# Mutating a nanobody against a bacterial DUF3892 domain-containing protein

The target was a bacterial DUF3892 domain-containing protein, or possibly one domain of it: MADVQVTCINKNSRESSHEGITHLGGSTWKWTRSEVITSIENETNTFYTMIGGKRANVGVVNGSNGKYLRTYADGLWNDNLLALPECS

The starting nanobody, numbered sequentially along its chain, was: EVQVVESGGGLVQPGGSLRLSCAASGFTVSDTLVSIGWYRQAPGNQHERVAIIYNGGDTYYPDSVKGRFTISRDNAKNTGYLQMNSLKSEDTAVYYCAAYTILNISGGYWGQGTQVTVSS

Backbone model:
């Protein structure tokens, strides 16, 4: 199981919330939201952000319109994924 | 174990073209290929990524090669290709292929390299 840093996202539009995130990525990878969710739920990999030297873990959220991804730290959800730049 | 073999390097004149191949094999059912990257290193320099292609087909190039280099992949063969056109003396380097997998996404599996020399 690898612990993978997420450094970029893609969204349906710039204004989209977490549910609009379509891809997560790093310097060597870009996966669809579904691929990341599957990896987390199958315990194949863990994912995190590092913003301002502070780690937040990526977790799966069961929304009314399906599963999506969000970060959390110290037991609290946060918006670190939305702060990431667009993947190339 | 995953193995990566580069081929297609050689000596070419400025303005010429070369096509590099990256054959990756040895994947397991749980550790599949995600992306293929091409890197180069000239003597005395650090390595530089010149192309990457992701599992969805999207690509990225630095400005130094954009428009001249094209990365592609054949998923059925787990093979990546780097088409290098309009080669310059500055492109002279050892070119390395890296295969990134589900379980080795940050480090990747690297080949031994293939020399590209652009000289008149």
């Amino acid at each position: 199981m690898a612990d993978v840093q997420v450094t970029c996202i893609n969204k349906n539009s710039r204004e989209s919330s977490h549910e609009g995130i379509t891809h997560l990525g790093g310097s060597t990878w870009k996966w669809t939201r579904s691929e990341v969710i599957t990896s987390i739920e199958n315990e194949t990999n863990t994912f995190y952000t590092m913003i301002g030297g502070k780690r937040a873990n990526v977790g799966v959220v069961n929304g009314s319109n399906g599963k999506y991804l969000r970060t959390y730290a110290d037991g609290l959800w946060n918006d670190n994924l939305l702060a990431l730049p667009e993947c190339s | 174990e995953v193995q990566v073999v580069e081929s297609g390097g050689g000596l070419v004149q400025p303005g010429g073209s070369l096509r590099l191949s990256c054959a990756a094999s040895g994947f397991t059912v749980s550790d599949t290929l995600v992306s293929i990257g091409w890197y180069r290193q000239a003597p005395g320099n650090q390595h530089e990524r010149v192309a990457i292609i992701y599992n969805g087909g999207d690509t990225y190039y630095p400005d130094s090669v954009k428009g001249r280099f094209t990365i592609s992949r054949d998923n059925a063969k787990n093979t990546g290709y780097l088409q290098m056109n309009s080669l310059k003396s500055e492109d002279t380097a050892v070119y390395y292929c890296a295969a990134y997998t589900i379980l080795n996404i940050s480090g990747g599996y690297w080949g031994q390299g293939t020399q590209v020399t652009v000289s008149s």

All structures and binding outcomes here were computed predictions, and none was measured experimentally.

## S35G/Y100W

S35G/Y100W was predicted to be an affinity-reducing change relative to the starting nanobody. S35 in CDR1 had hydrogen-bonded to the backbone of target T28, while Y100 in CDR3 rested against the same residue. With one side chain removed and the other enlarged, the mutant could not be placed reliably, and either mutation could have been responsible.

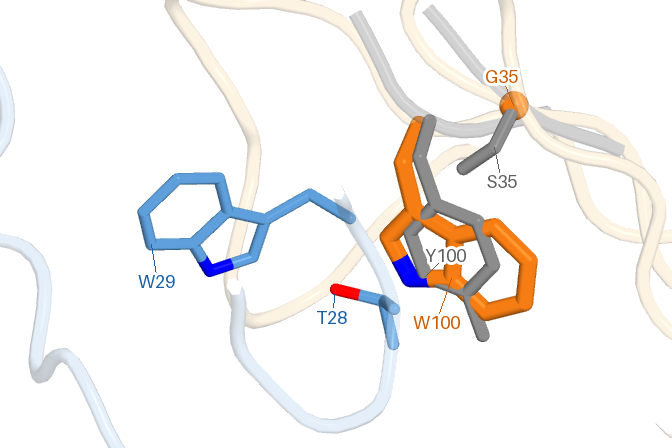
Y100W and S35G overlaid on the earlier pose, with old side chains gray, new ones orange, and target T28 and W29 blue. Only one of the repeated predictions is pictured each time, with dashes for its possible hydrogen bonds; the text follows the consensus of the predictions, so the two can differ.

## Y54F/I105P

With Y54F/I105P, the binder was expected to grip more loosely than the starting design. Y54 in CDR2 had lain across target T28, W29 and K30. I105 in CDR3 had touched target V4 and W29 and made a backbone hydrogen bond to T28. No dependable pose emerged, so the missing hydroxyl and proline's constrained backbone both remained suspects.

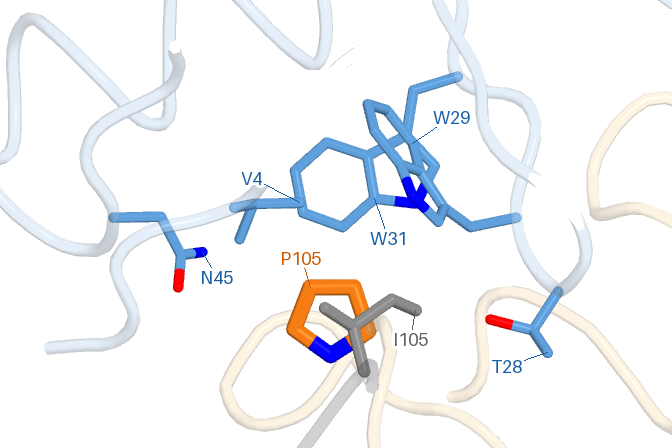
I105P with target V4, T28, W29, W31 and N45.

## V34T/Y60D

Carrying V34T/Y60D, the modelled complex appeared more stable than the starting one, making this the current lead. In CDR1, threonine kept valine's contact with target W31, offering a similar branched shape with a hydroxyl. In CDR2, aspartate replaced tyrosine's packing against target S88 with a hydrogen bond. That bond may have helped, but the mutations were not tested separately.

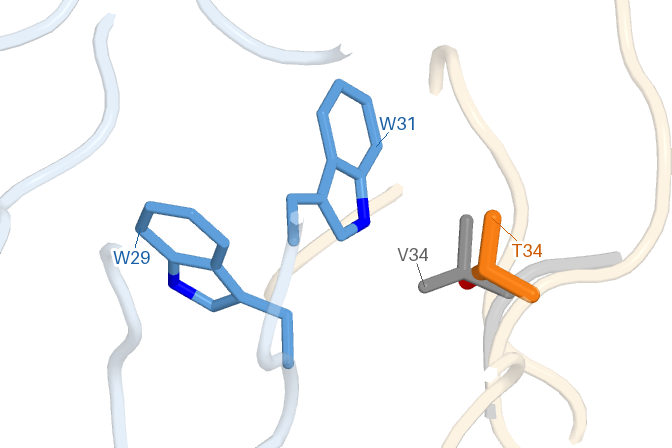
V34T beside target W29 and W31.

## Y100W

The Y100W form was predicted to perform worse than the current lead. Tyrosine had sat against target T28, whereas tryptophan left the binding geometry unresolved. This mutation was therefore unfavorable by itself, perhaps because the larger indole did not fit there.

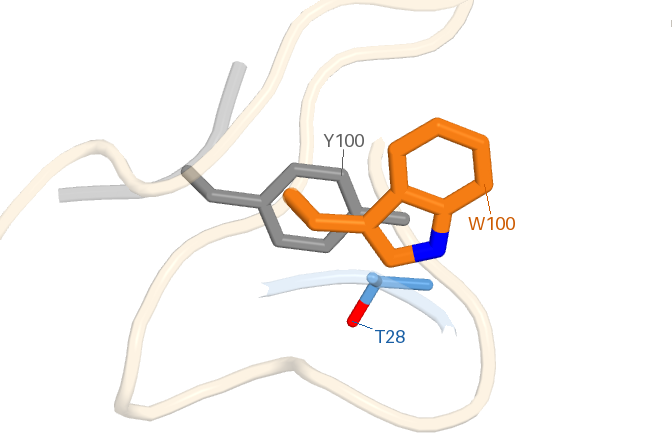
Y100W beside target T28.

## D58E

D58E was expected to lower affinity. The CDR2 aspartate had both packed against target K30 and formed a salt bridge with it. Glutamate kept the salt bridge but lost the packing, suggesting that the shorter acid held the lysine in a snugger arrangement.

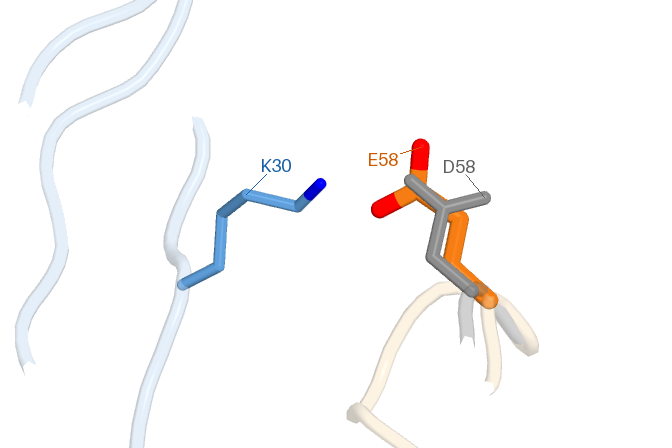
D58E beside target K30.

## S35G/L103I

S35G/L103I was computed to be affinity-neutral and was not kept. Glycine gave up the hydrogen bond to target T28. In CDR3, L103 had leaned on target T44, while isoleucine only grazed A2, T44 and N45. Binder I105 also gained contact with target F47. The serine's bond was apparently dispensable, or its loss was offset.

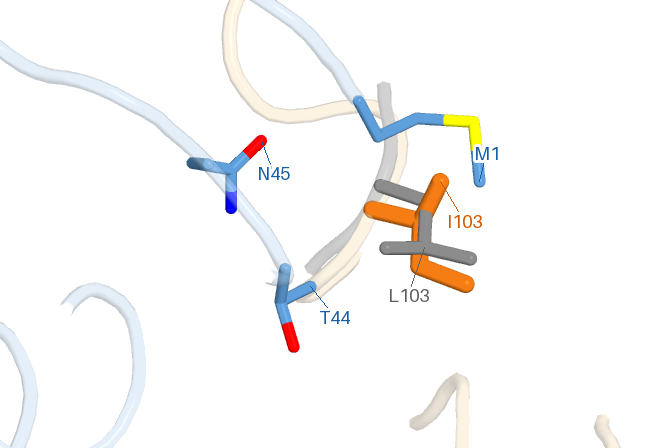
L103I with target M1, T44 and N45.

## S35E/L103S

Once S35E/L103S was made, the predicted grip was far looser than the current lead's. Binder S35 had bonded to the target's T28 backbone, and L103 had contacted target T44, but the mutant had no trustworthy pose. Crowding a charge against the backbone could have been costly, as could losing leucine's hydrophobic surface.

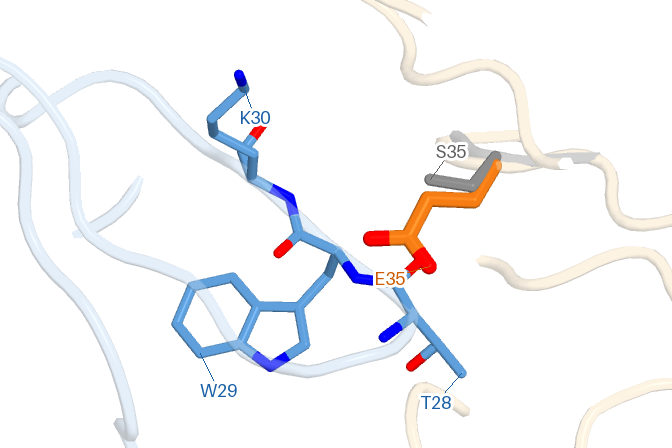
S35E overlaid on the earlier pose, with target T28, W29 and K30.

## I105P/G107S

With I105P/G107S, the computed complex appeared less stable than the current lead. Proline retained the contacts with target V4 and W29 and the backbone bond to T28, but no longer reached W31. Binder position 107 made no lasting contact either way. Reduced hydrophobic coverage was a plausible cause, though either mutation might also have restricted CDR3.

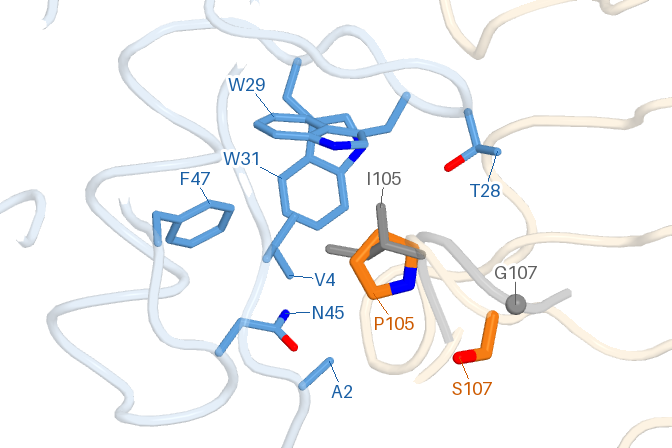
I105P and G107S with target residues including V4, T28, W29 and W31.

## V29S/Y100F

The V29S/Y100F form performed better in the prediction and became the current lead. Phenylalanine stayed against target T28 without tyrosine's hydroxyl, while binder position 29 in CDR1 had no steady contact before or after.

The surrounding interface shifted. Binder T34 moved from target W31 to W29 and gained a hydrogen bond to the T28 backbone, and binder I102 picked up target V4. Binder I52 lost contact with target T28, and binder N55 lost its hydrogen bond to target E35. The smaller side chain at 100 may have allowed better seating, although V29S could have contributed indirectly.

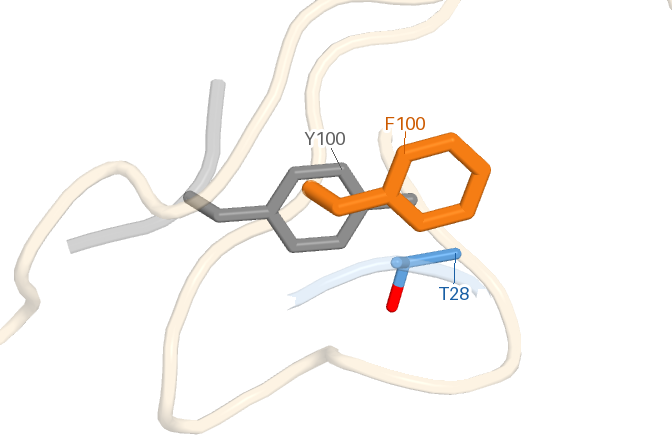
Y100F beside target T28.

## T34S/Y54V

T34S/Y54V was expected to lower affinity sharply. Binder T34 had bonded to the target's T28 backbone and touched W29. Binder Y54 had covered target T28, W29 and K30 and, in this lead, bonded to the S27 backbone. No reliable pose remained, possibly because both mutations removed packing surface, a methyl group in one case and an aromatic ring in the other.

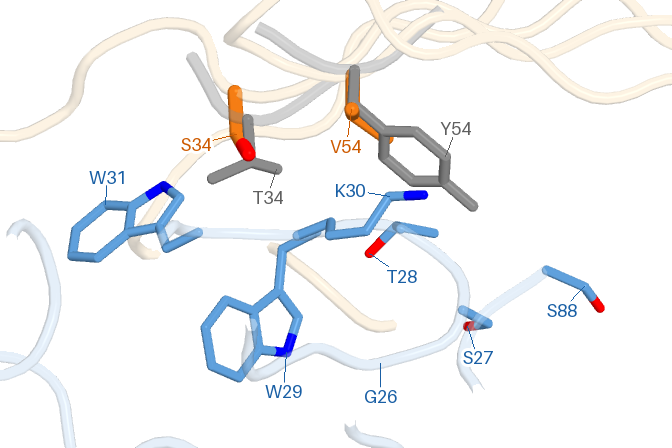
Y54V and T34S overlaid on the earlier pose, with target residues including S27, T28, W29 and K30.

## T34V/F100Y

The double reversion T34V/F100Y was predicted to be strongly affinity-reducing, and its placement was uncertain. Valine lacked the hydroxyl that T34 could offer the target's T28 backbone, while tyrosine returned a hydroxyl to the ring lying against T28. Binder S29 and D60 were still present, so those residues were evidently not enough to sustain the gains.

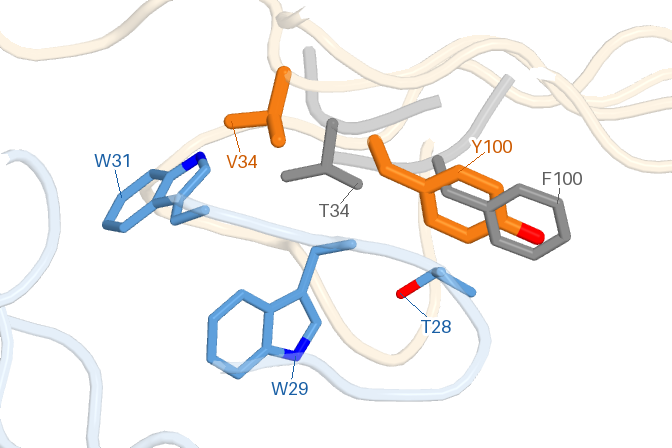
T34V and F100Y with target T28, W29 and W31.

## Y54W/I102L

After Y54W/I102L, the binder was expected to hold the target far more loosely than the current lead did. Tryptophan still touched target W29 and K30 but lost the T28 packing and the S27 backbone bond. In CDR3, leucine preserved isoleucine's contacts with target V4 and W31. The lost contacts pointed toward Y54W, without clearing I102L.

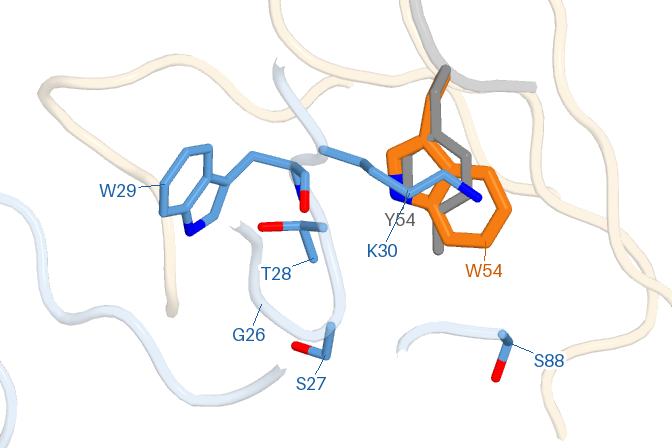
Y54W with target residues including S27, T28, W29 and K30.

## S35Y/I102V

Carrying S35Y/I102V, the modelled complex appeared much less stable than the current lead and had no well-defined arrangement. Tyrosine put a bulky ring where serine had met the target's T28 backbone, and valine shortened the side chain that had reached target V4 and W31. Crowding seemed likely, though thinner packing could have added to it.

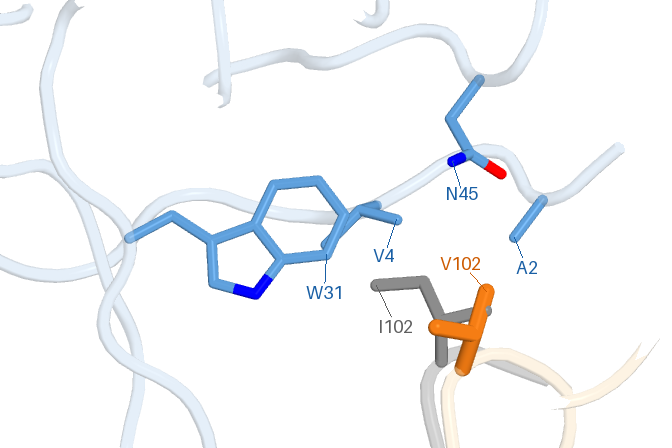
I102V overlaid on the earlier pose, with target A2, V4, W31 and N45.

## S35R

The S35R form was predicted to fare far worse than the current lead. Replacing the serine that bonded to the target's T28 backbone with a long, charged arginine left no credible pose. Together with the glutamate and tyrosine mutants, this single mutation suggested a size limit at binder position 35, whatever the charge.

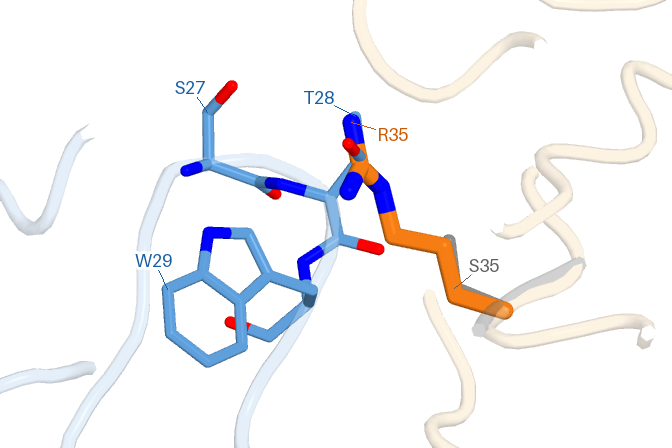
S35R overlaid on the earlier pose, with target S27, T28 and W29.

## S35A/D60Y

S35A/D60Y was expected to leave affinity about intact, and the current lead stayed. Alanine traded serine's hydrogen bond for packing against target T28. Binder D60 had only packed against target S88 in this lead, and tyrosine kept that contact while adding a hydrogen bond to target K30. Both mutations may have been tolerated, or their effects may have cancelled.

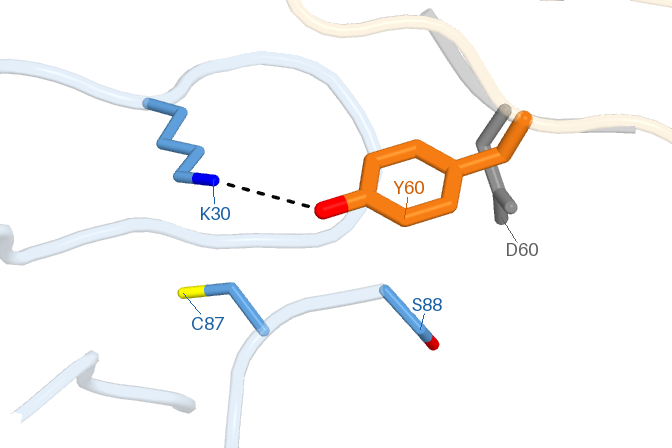
D60Y with target K30, C87 and S88.

## S106N

S106N was predicted to be an affinity-enhancing change and was carried forward. Neither serine nor asparagine at this CDR3 position engaged the target consistently, so the contacts did not explain the gain. An effect on loop shape was one possibility.

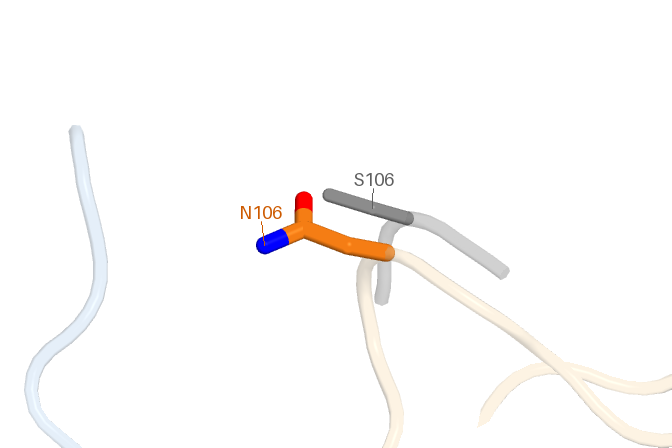
S106N, with no target residue close enough to be drawn.

## T34I

With T34I, the predicted grip was far looser than the current lead's. Threonine had bonded to the target's T28 backbone and rested against W29, whereas the isoleucine mutant could not be positioned with confidence. Isoleucine kept the branching but was larger and had no hydroxyl, so lost bonding, crowding or both probably mattered.

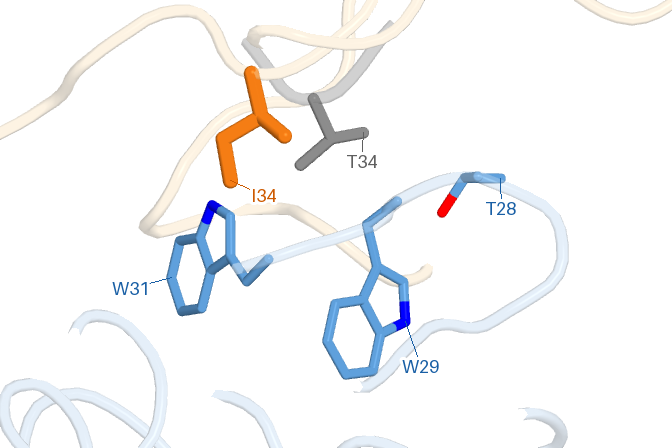
T34I with target T28, W29 and W31.

## V29S/T34/D60/F100/N106 together

The best design carried V29S/V34T/Y60D/Y100F/S106N and was predicted to bind far better than the start, with moderate confidence in its interface.

Its sequence was: EVQVVESGGGLVQPGGSLRLSCAASGFTSSDTLTSIGWYRQAPGNQHERVAIIYNGGDTDYPDSVKGRFTISRDNAKNTGYLQMNSLKSEDTAVYYCAAFTILNINGGYWGQGTQVTVSS

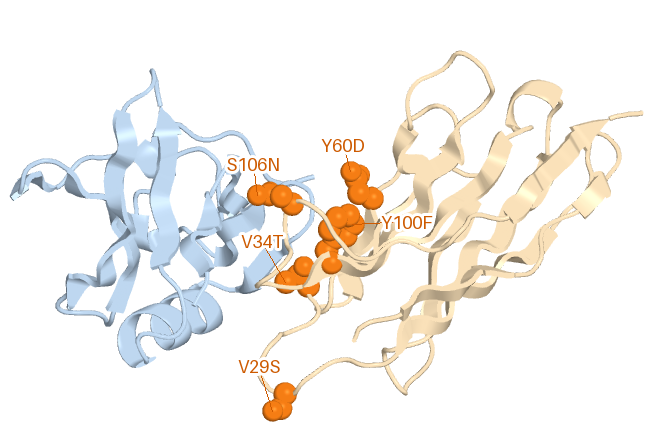
The final complex, with the target pale blue, the binder pale orange, and side chains that differ from the start as orange spheres.

The predictions favored a binder that met the target's S27 to W31 stretch with backbone hydrogen bonds and closely fitted side chains. Binder T34, S35 and I105 bonded to target T28, and framework R49 bonded to the target's S27 backbone. Threonine was preferred at binder position 34. Position 35 appeared to need a small residue, with glycine and alanine each tolerated in a double mutant.

Around that core, the predictions favored binder Y54 across target T28, W29 and K30, binder F100 against target T28, and the short acid D58 paired with target K30. Aliphatic CDR3 residues supplied further packing, with I102 on target V4 and W31, L103 on target M1 and A2, and I105 on target W29. Binder D60 bonded to target S88, although that position seemed more permissive, and binder N106 was favored without a steady contact.

The predictions argued against large residues at binder position 35, isoleucine at 34, glutamate at 58 and tryptophan at 100. Replacing Y54 or I102, or putting proline at 105, also looked best avoided, though that evidence came only from double mutants.